Q: The target is a bacterial chorismate mutase: MIAAIRGAITIEANNEEDIKLATIELVDTIYKENNLVSEEIISLIFSVTKDITAANPAKFFRENFATDIPLFCVQEAEMEKAIPLCIRVIIHCEKTKKQTKHIYLRRAMELRPDLK

The starting binder is a nanobody: QVQLQESGGGLVQAGGSLTLSCAVSGLTSSINYMGWFRQAPGKEREFVAAIFGISGATYYTDSVKGRFTISRDNAKNTVFLQMNSLKPEDTAVYYCAARTVPGDSTVRDPEAYDYWGQGTQVTVSS

Structure prediction before any mutation:
């Protein structure tokens, strides 16, 4: 069965270290909360807001999780009231369970107040 | 209830090595991340190193990069801090800490951690 898991996290400043830590925390949490292993992943897409330019989250995914999973990073469409300094991800995977846990961390929790 | 117990502290000469251990008990779920912090007299606790629960990715404060290594042994639920090339400036009480739920703060922030050990003293003499 094909499933999709979404997540988002924010950083405080546009620098490589903050992007690295945030990317790892977001993906670690998605894996943990969904009992996900890299072999179940078909593909993933990161997006970053325009104000994130210092590094590509895909680099840190490859360094810390898996090197052979198709992945891509795009720039999020610019919106006046969007949350600044935000990294998002969607993960397509094969799962046997119906339910998935979408993960919104730090300021990104404002995107899903219903998940409180 | 999650409990953390540090061990391995002591007195060591400058340039020497020491390994700290943090035994973890009472886990009901996996750990999001663990960290080591240190506190010198009259100073605030400062971040030293962290290790993520799933990926095992590590992160270090600049002053210890290349000298300290954080690692874990999942079979024994133990986290280690290998400290090499020790300096008098490394003298502090060292605390291990754990985060067991998704956080709203970064691994560098002491407020991100739910559980703390009692601390173990490390003294580096010249």
């Amino acid at each position: 069965m094909i499933a999709a898991i979404r997540g988002a996290i924010t950083i405080e400043a546009n620098n490589e270290e903050d992007i690295k830590l945030a990317t790892i925390e977001l993906v670690d949490t998605i894996y943990k909360e969904n009992n996900l292993v890299s072999e179940e992943i078909i593909s993933l897409i990161f997006s970053v807001t325009k104000d994130i330019t210092a590094a590509n989250p895909a680099k840190f995914f490859r360094e810390n999780f898996a090197t052979d999973i198709p992945l891509f990073c795009v720039q999020e469409a610019e919106m006046e009231k969007a949350i600044p300094l935000c990294i998002r991800v969607i993960i397509h995977c094969e799962k046997t369970k119906k339910q998935t846990k979408h993960i919104y961390l730090r300021r990104a929790m404002e995107l899903r107040p219903d998940l409180k | 209830q999650v409990q953390l117990q540090e061990s391995g502290g002591g007195l060591v000469q400058a340039g020497g090595s020491l390994t700290l251990s943090c035994a973890v008990s009472g886990l009901t779920s996996s750990i999001n991340y663990m960290g080591w912090f240190r506190q010198a007299p009259g100073k605030e606790r400062e971040f030293v190193a962290a290790i993520f629960g799933i990926s095992g990715a590590t992160y270090y404060t600049d002053s210890v990069k290349g000298r300290f290594t954080i690692s874990r042994d999942n079979a024994k639920n133990t986290v280690f801090l290998q400290m090499n090339s020790l300096k008098p400036e490394d003298t502090a009480v060292y605390y291990c800490a754990a985060r067991t739920v998704p956080g709203d703060s970064t691994v560098r922030d002491p407020e991100a951690y739910d559980y703390w050990g009692q601390g173990t003293q490390v003294t580096v003499s010249s």

Where do they meet?

A: Mainly on a helical face of the target. The binder's CDR2 loop lies across Leu21, Ile24 and Glu25 and hydrogen-bonds to Asp28, while its CDR3 loop pairs Arg108 with the target's Asp18. Numbering runs sequentially along each chain, without an antibody scheme. All structures and outcomes here are computed rather than measured.

Q: In the first round, are P102N and D104Y favourable changes for binding?

A: Favourable, by prediction, and the pair becomes the incumbent. In CDR3, Pro102 rests on the target's Thr29 and Glu33, whereas Asn102 lies against its Leu105. Asp104 only grazes the target's Arg106, but tyrosine spreads over Arg106, Arg107 and Met109, whose long side chains plausibly suit an aromatic ring. The binder also gains packing from Tyr33 and Thr106 and a salt bridge from Arg99 to the target's Glu25, while its Phe52 leaves Leu21. Neither change can take sole credit.

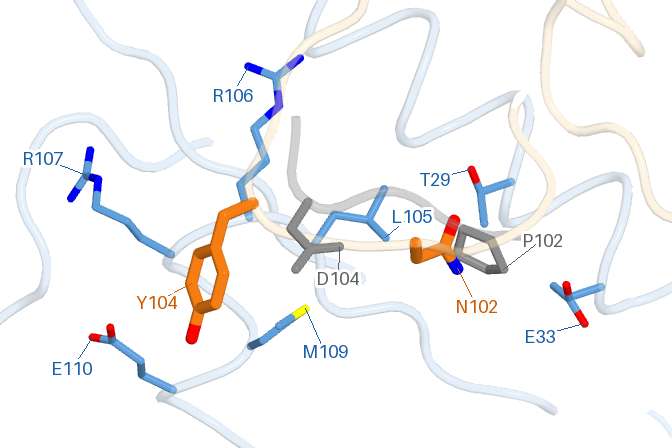
P102N and D104Y near the target's Thr29, Glu33 and Leu105 to Glu110, with old side chains gray, new ones orange and target residues blue. In every panel, a dashed line is a polar contact in that particular model; the discussion ignores those that don't recur across predictions.

Q: Does binding get better or worse with N32R and F52S?

A: Far worse, the predictions say. Asn32 in CDR1 hydrogen-bonds to the target's Lys32, and Phe52 in CDR2 covers its Ile24, Glu25 and Asp28. The variant has no reliable pose. Arginine may repel the lysine, and serine cannot replace a ring's surface.

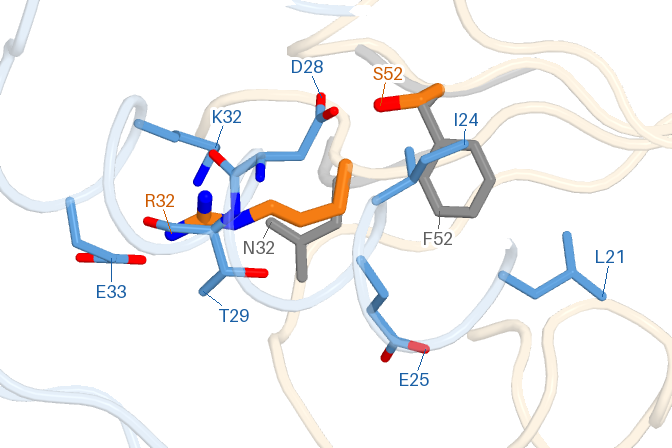
N32R and F52S laid onto the incumbent's pose, near the target's Ile24, Glu25, Asp28 and Lys32.

Q: Do Y33V and A57S help or harm?

A: They harm predicted binding. Tyr33 in CDR1 leans on the target's Glu25, which the shorter valine seems unable to reach. Ser57 in CDR2 keeps alanine's contact with the target's Ile24 and trades packing on Asn64 for a hydrogen bond. The binder's Phe52 regains Leu21, but its Tyr59 and Arg108 lose their polar links to Glu17.

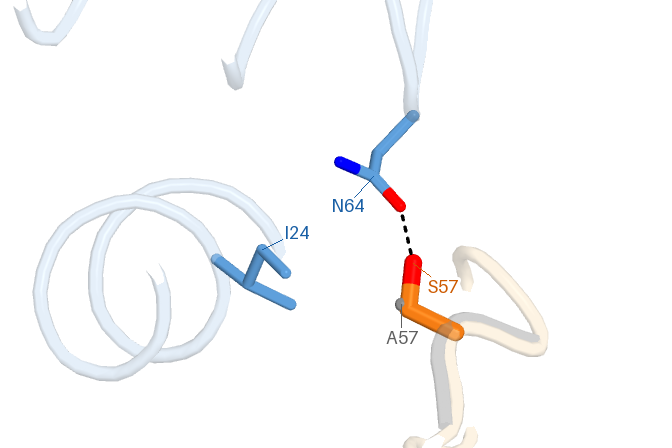
A57S beside the target's Ile24 and Asn64.

Q: Would S55D with A57L hurt the binder's grip?

A: Yes, the modelled grip weakens sharply, and no dependable pose emerges. Ser55 in CDR2 bonds to the target's Asp28 through both backbone and side chain, and touches Phe65. Aspartate would put like charges together there, while leaser space around the binder's Ala57 may not admit leucine.

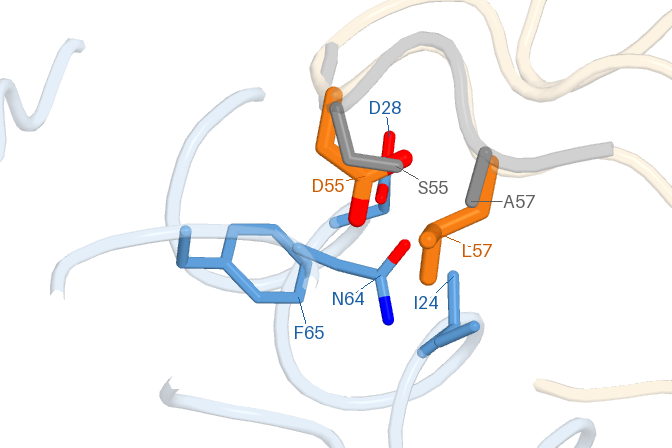
S55D and A57L laid onto the incumbent's pose, by the target's Ile24, Asp28, Asn64 and Phe65.

Q: Is S55N with T106P an upgrade or a downgrade?

A: A large predicted downgrade, with no trustworthy placement. Asparagine is uncharged but may not reproduce Ser55's compact bonding to the target's Asp28. Proline replaces a threonine resting on the target's Arg106 and could distort CDR3. Either might be responsible.

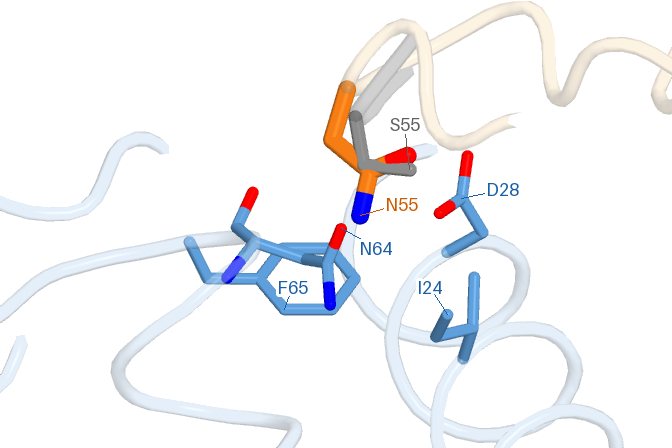
S55N laid onto the incumbent's pose, near the target's Asp28 and Phe65.

Q: Where does S29K with N102Q stand against the incumbent?

A: Behind it in predicted binding. Ser29 in CDR1 brushes the target's Lys32, and lysine finds no lasting partner. Gln102 keeps the target's Leu105 and adds Thr29, while the binder's Ser30 gains Lys32. These contacts do not explain the decline.

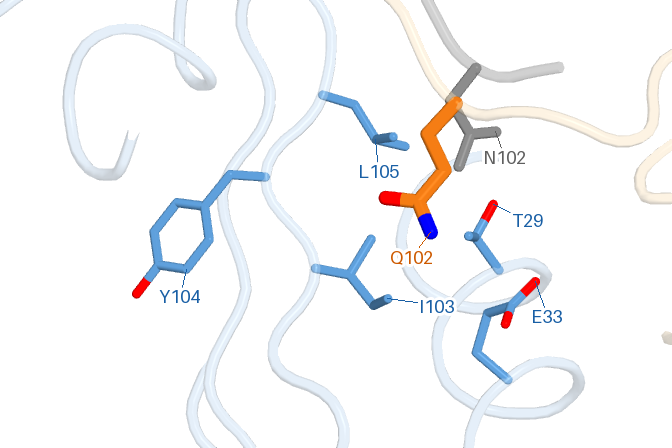
N102Q near the target's Thr29 and Leu105.

Q: Are V101R and T106S favourable?

A: Yes, they are predicted to be, and both carry forward. In CDR3, neither valine nor arginine at position 101 holds a steady contact, and Ser106 touches the target's Arg106 less than threonine does. The contacts leave this gain unexplained.

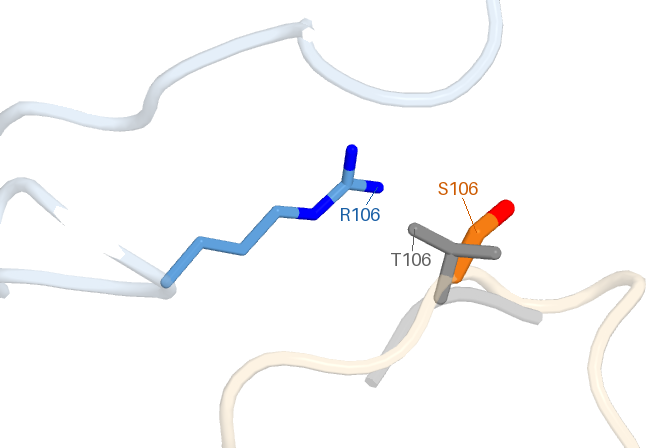
T106S beside the target's Arg106.

Q: Is binding better or worse with A57I and N102Y?

A: Much worse, as modelled, and the pose becomes uncertain. The binder's Ala57 nestles against the target's Ile24 and Asn64, and its Asn102 against Leu105. Both replacements add bulk, so crowding is plausible. Isoleucine echoes leucine at position 57, though neither is tried alone.

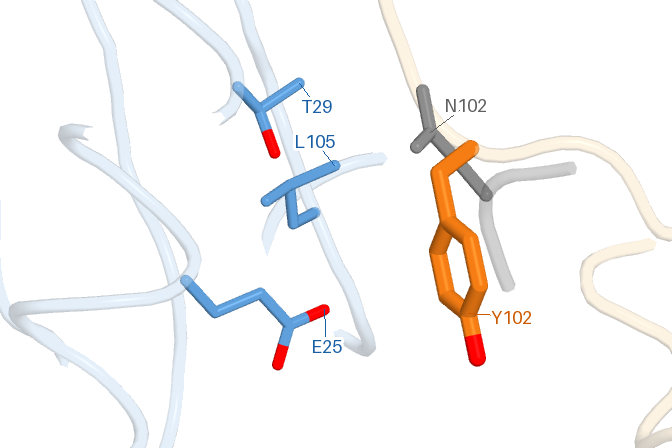
N102Y near the target's Glu25, Thr29 and Leu105.

Q: Do S30G and Y104E help or harm?

A: They do considerable harm to predicted binding. Position 30 in CDR1 only skims the target's Lys32, before and after. Glu104 keeps the target's Met109 but loses tyrosine's packing on Arg106 and Arg107. Despite the opposite charges, no salt bridge appears, suggesting that this patch prefers a broad ring to an acid.

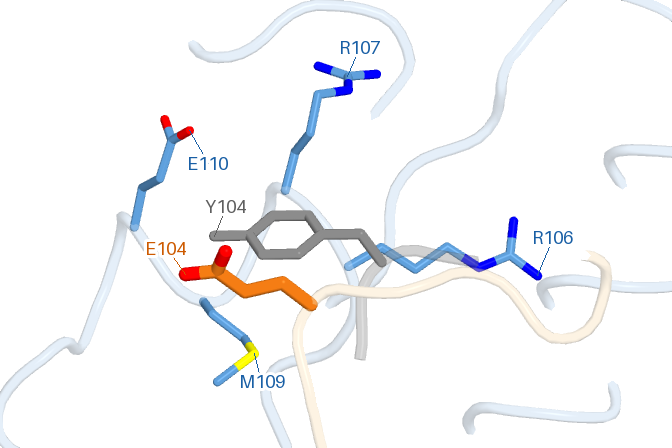
Y104E near the target's Arg106, Arg107 and Met109.

Q: Would V107I and R108L hurt the grip?

A: Yes, a much weaker grip is expected. Val107 in CDR3 sits on the target's Leu21, while isoleucine merely brushes Leu21, Glu25 and Arg106. The binder's Arg108 also lies on Leu21 and forms salt bridges with Glu17 and Asp18. Leucine preserves only the nonpolar contact, so the lost charge is a likely cost.

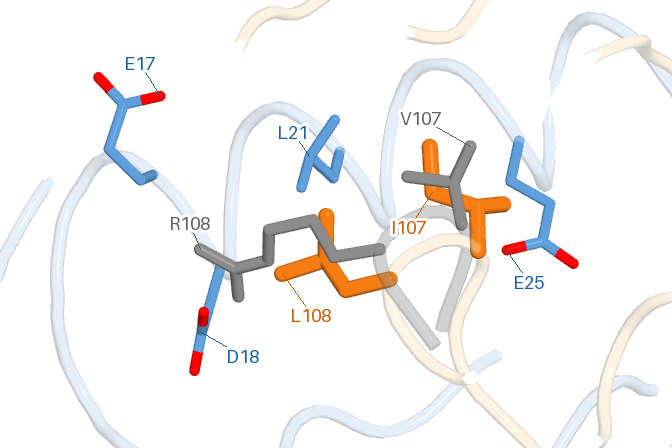
V107I and R108L near the target's Glu17, Asp18, Leu21 and Glu25.

Q: Is I54V with G103V an upgrade or a downgrade?

A: A steep downgrade in the predictions. Val54 in CDR2 retains isoleucine's backbone bond to the target's Asp28 and its packing on Asp28, Tyr31 and Lys32. Gly103 in CDR3 bonds backbone to backbone with the target's Arg106, but valine loses that bond and only grazes Arg106 and Met109. That makes G103V the likelier cause.

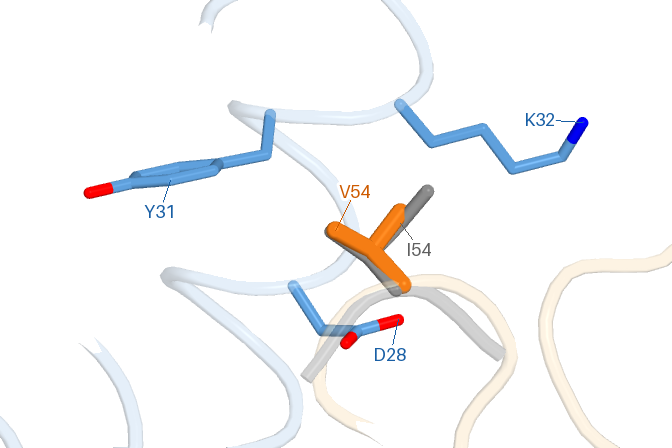
I54V against the target's Asp28, Tyr31 and Lys32.

Q: Where does G53E with G103R stand?

A: Far behind the incumbent in computed binding, with a shifted pose. Glu53 in CDR2 gains a salt bridge to the target's Lys32 but gives up glycine's backbone bond to Asp28. Arg103 loses the backbone bond to the target's Arg106, and the binder's Tyr104 leaves Arg107. The new charge pair apparently cannot compensate.

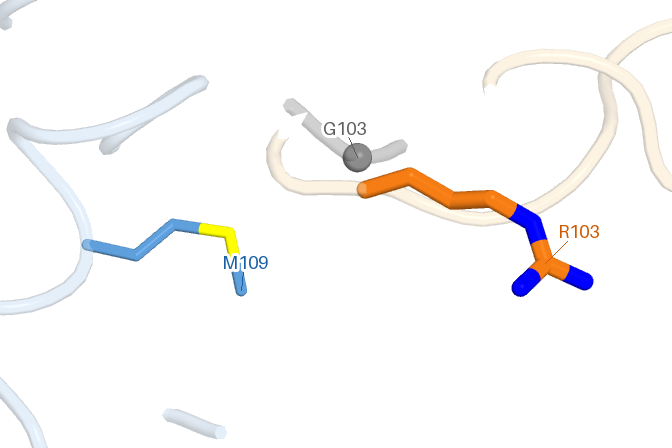
G103R near the target's Met109.

Q: Are Y33T and S55D favourable?

A: No, they are predicted to be strongly unfavourable, and the binder has no convincing pose. Threonine removes the ring that rests on the target's Glu25, and aspartate again replaces a serine bonded to the target's Asp28, where repulsion is plausible.

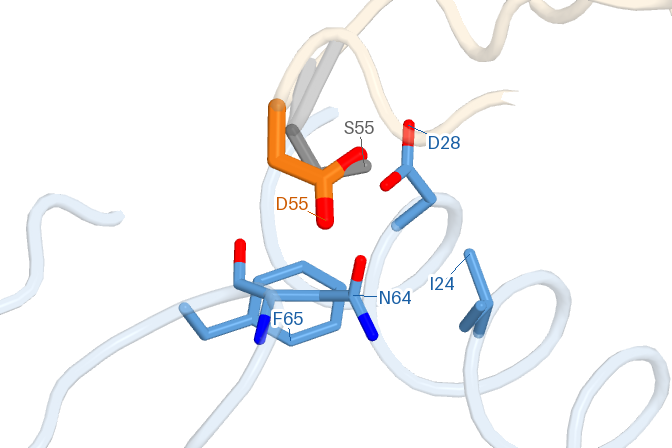
S55D laid onto the incumbent's pose, near the target's Asp28 and Phe65.

Q: Does binding get better or worse with I54K and Y59R?

A: Far worse, by prediction, and the binder sits differently. In CDR2, Ile54 rests on the target's Asp28, Tyr31 and Lys32, while Tyr59 bonds to Glu17 and covers Leu21. Lys54 instead pairs with the target's Asp68, and Arg59 with Glu40 and the backbone of Asn35. These links belong to another pose and seem a poor exchange for the original packing.

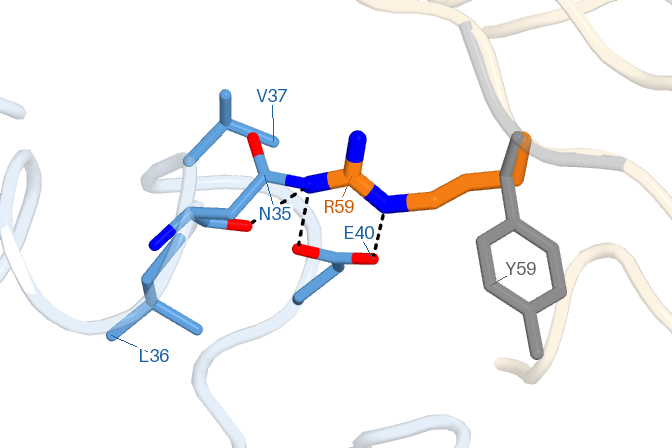
Y59R near the target's Asn35 and Glu40, with the old binder laid onto the new pose.

Q: Do F52M and Y104N help or harm?

A: They greatly harm predicted binding, leaving the pose unresolved. The binder's Phe52 spans the target's Leu21, Ile24, Glu25 and Asp28, and its Tyr104 covers Arg106, Arg107 and Met109. Flexible methionine and small asparagine probably cannot supply the same flat surfaces.

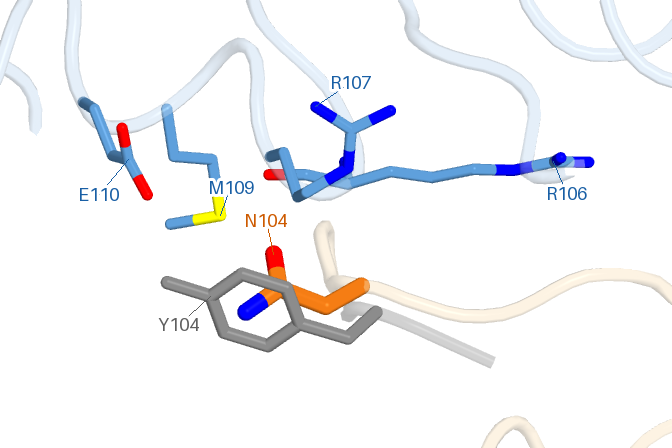
Y104N near the target's Arg106, Arg107 and Met109.

Q: Would S29Y with R108F hurt the grip?

A: Yes, severely in the model, which finds no credible pose. The binder's Ser29 now makes a backbone bond to the target's Lys32, which a bulky tyrosine might disturb. Phenylalanine, like leucine, cannot replace Arg108's salt bridges to the target's Glu17 and Asp18.

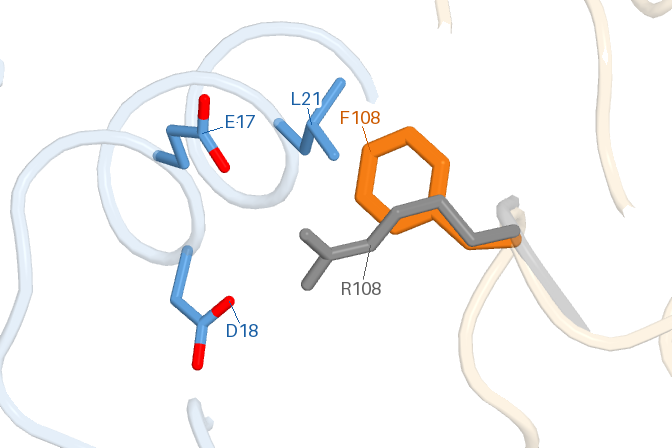
R108F laid onto the incumbent's pose, near the target's Glu17, Asp18 and Leu21.

Q: Is R99K with G103S an upgrade or a downgrade?

A: A predicted upgrade, and it becomes the incumbent. Lys99 in CDR3 hardly reaches the target's Glu25, losing arginine's salt bridge, and the framework's Lys65 loses its bridge to Glu17. Ser103, however, keeps the backbone bond to the target's Arg106. The binder's Asn102 gains packing on Met109 and a hydrogen bond to the backbone of the target's Tyr104. A better-seated loop may outweigh the losses, though the two changes are not separated.

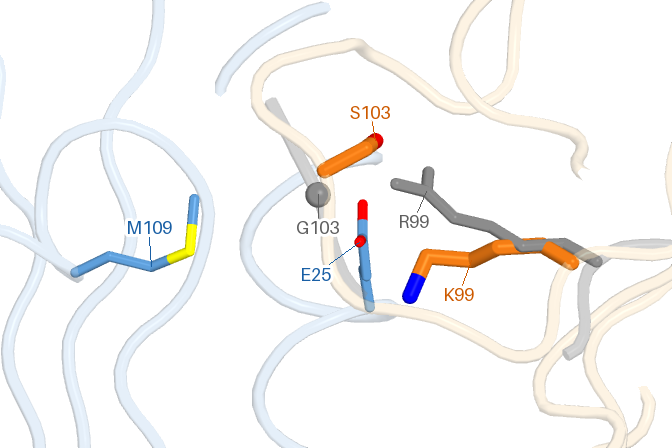
R99K and G103S near the target's Glu25 and Met109.

Q: Which design is best overall?

A: That one, carrying R99K, V101R, P102N, G103S, D104Y and T106S, all in CDR3. Its predicted binding is far better than the starting design's, and its interface is modelled with confidence.

Its sequence is: QVQLQESGGGLVQAGGSLTLSCAVSGLTSSINYMGWFRQAPGKEREFVAAIFGISGATYYTDSVKGRFTISRDNAKNTVFLQMNSLKPEDTAVYYCAAKTRNSYSSVRDPEAYDYWGQGTQVTVSS

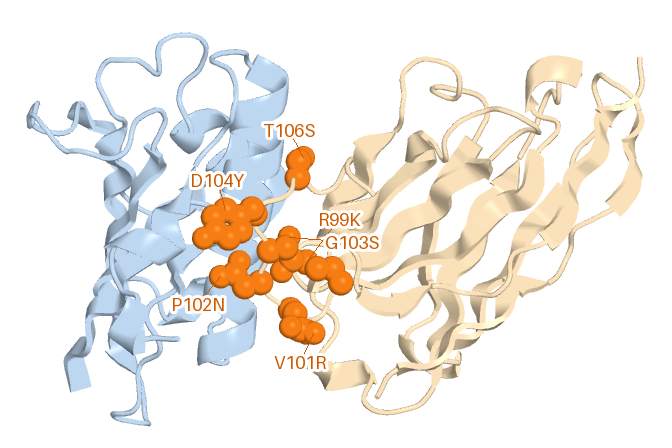
The whole final complex, target pale blue and binder pale orange, with side chains that differ from the start as orange spheres.

Q: What does this target want from a binder?

A: Since changes come in pairs, the preferences are inferences. On the helical face, the predictions favor a CDR2 that holds the target's Asp28 through the backbones of Gly53, Ile54 and Ser55 and the serine's hydroxyl. They favor rings at binder positions 33, 52 and 59, nonpolar packing at 54 and 107, a small alanine at 57, and arginine at 108 facing the target's Glu17 and Asp18.

Along the target's stretch from Tyr104 to Met109, they favor asparagine at binder position 102, a small residue at 103 that preserves the backbone bond to Arg106, and tyrosine at 104. They argue against added bulk at 57 or 103, acids at 53, 55 or 104, removing the rings or the charge at 108, and trading established packing or backbone bonds for new salt bridges.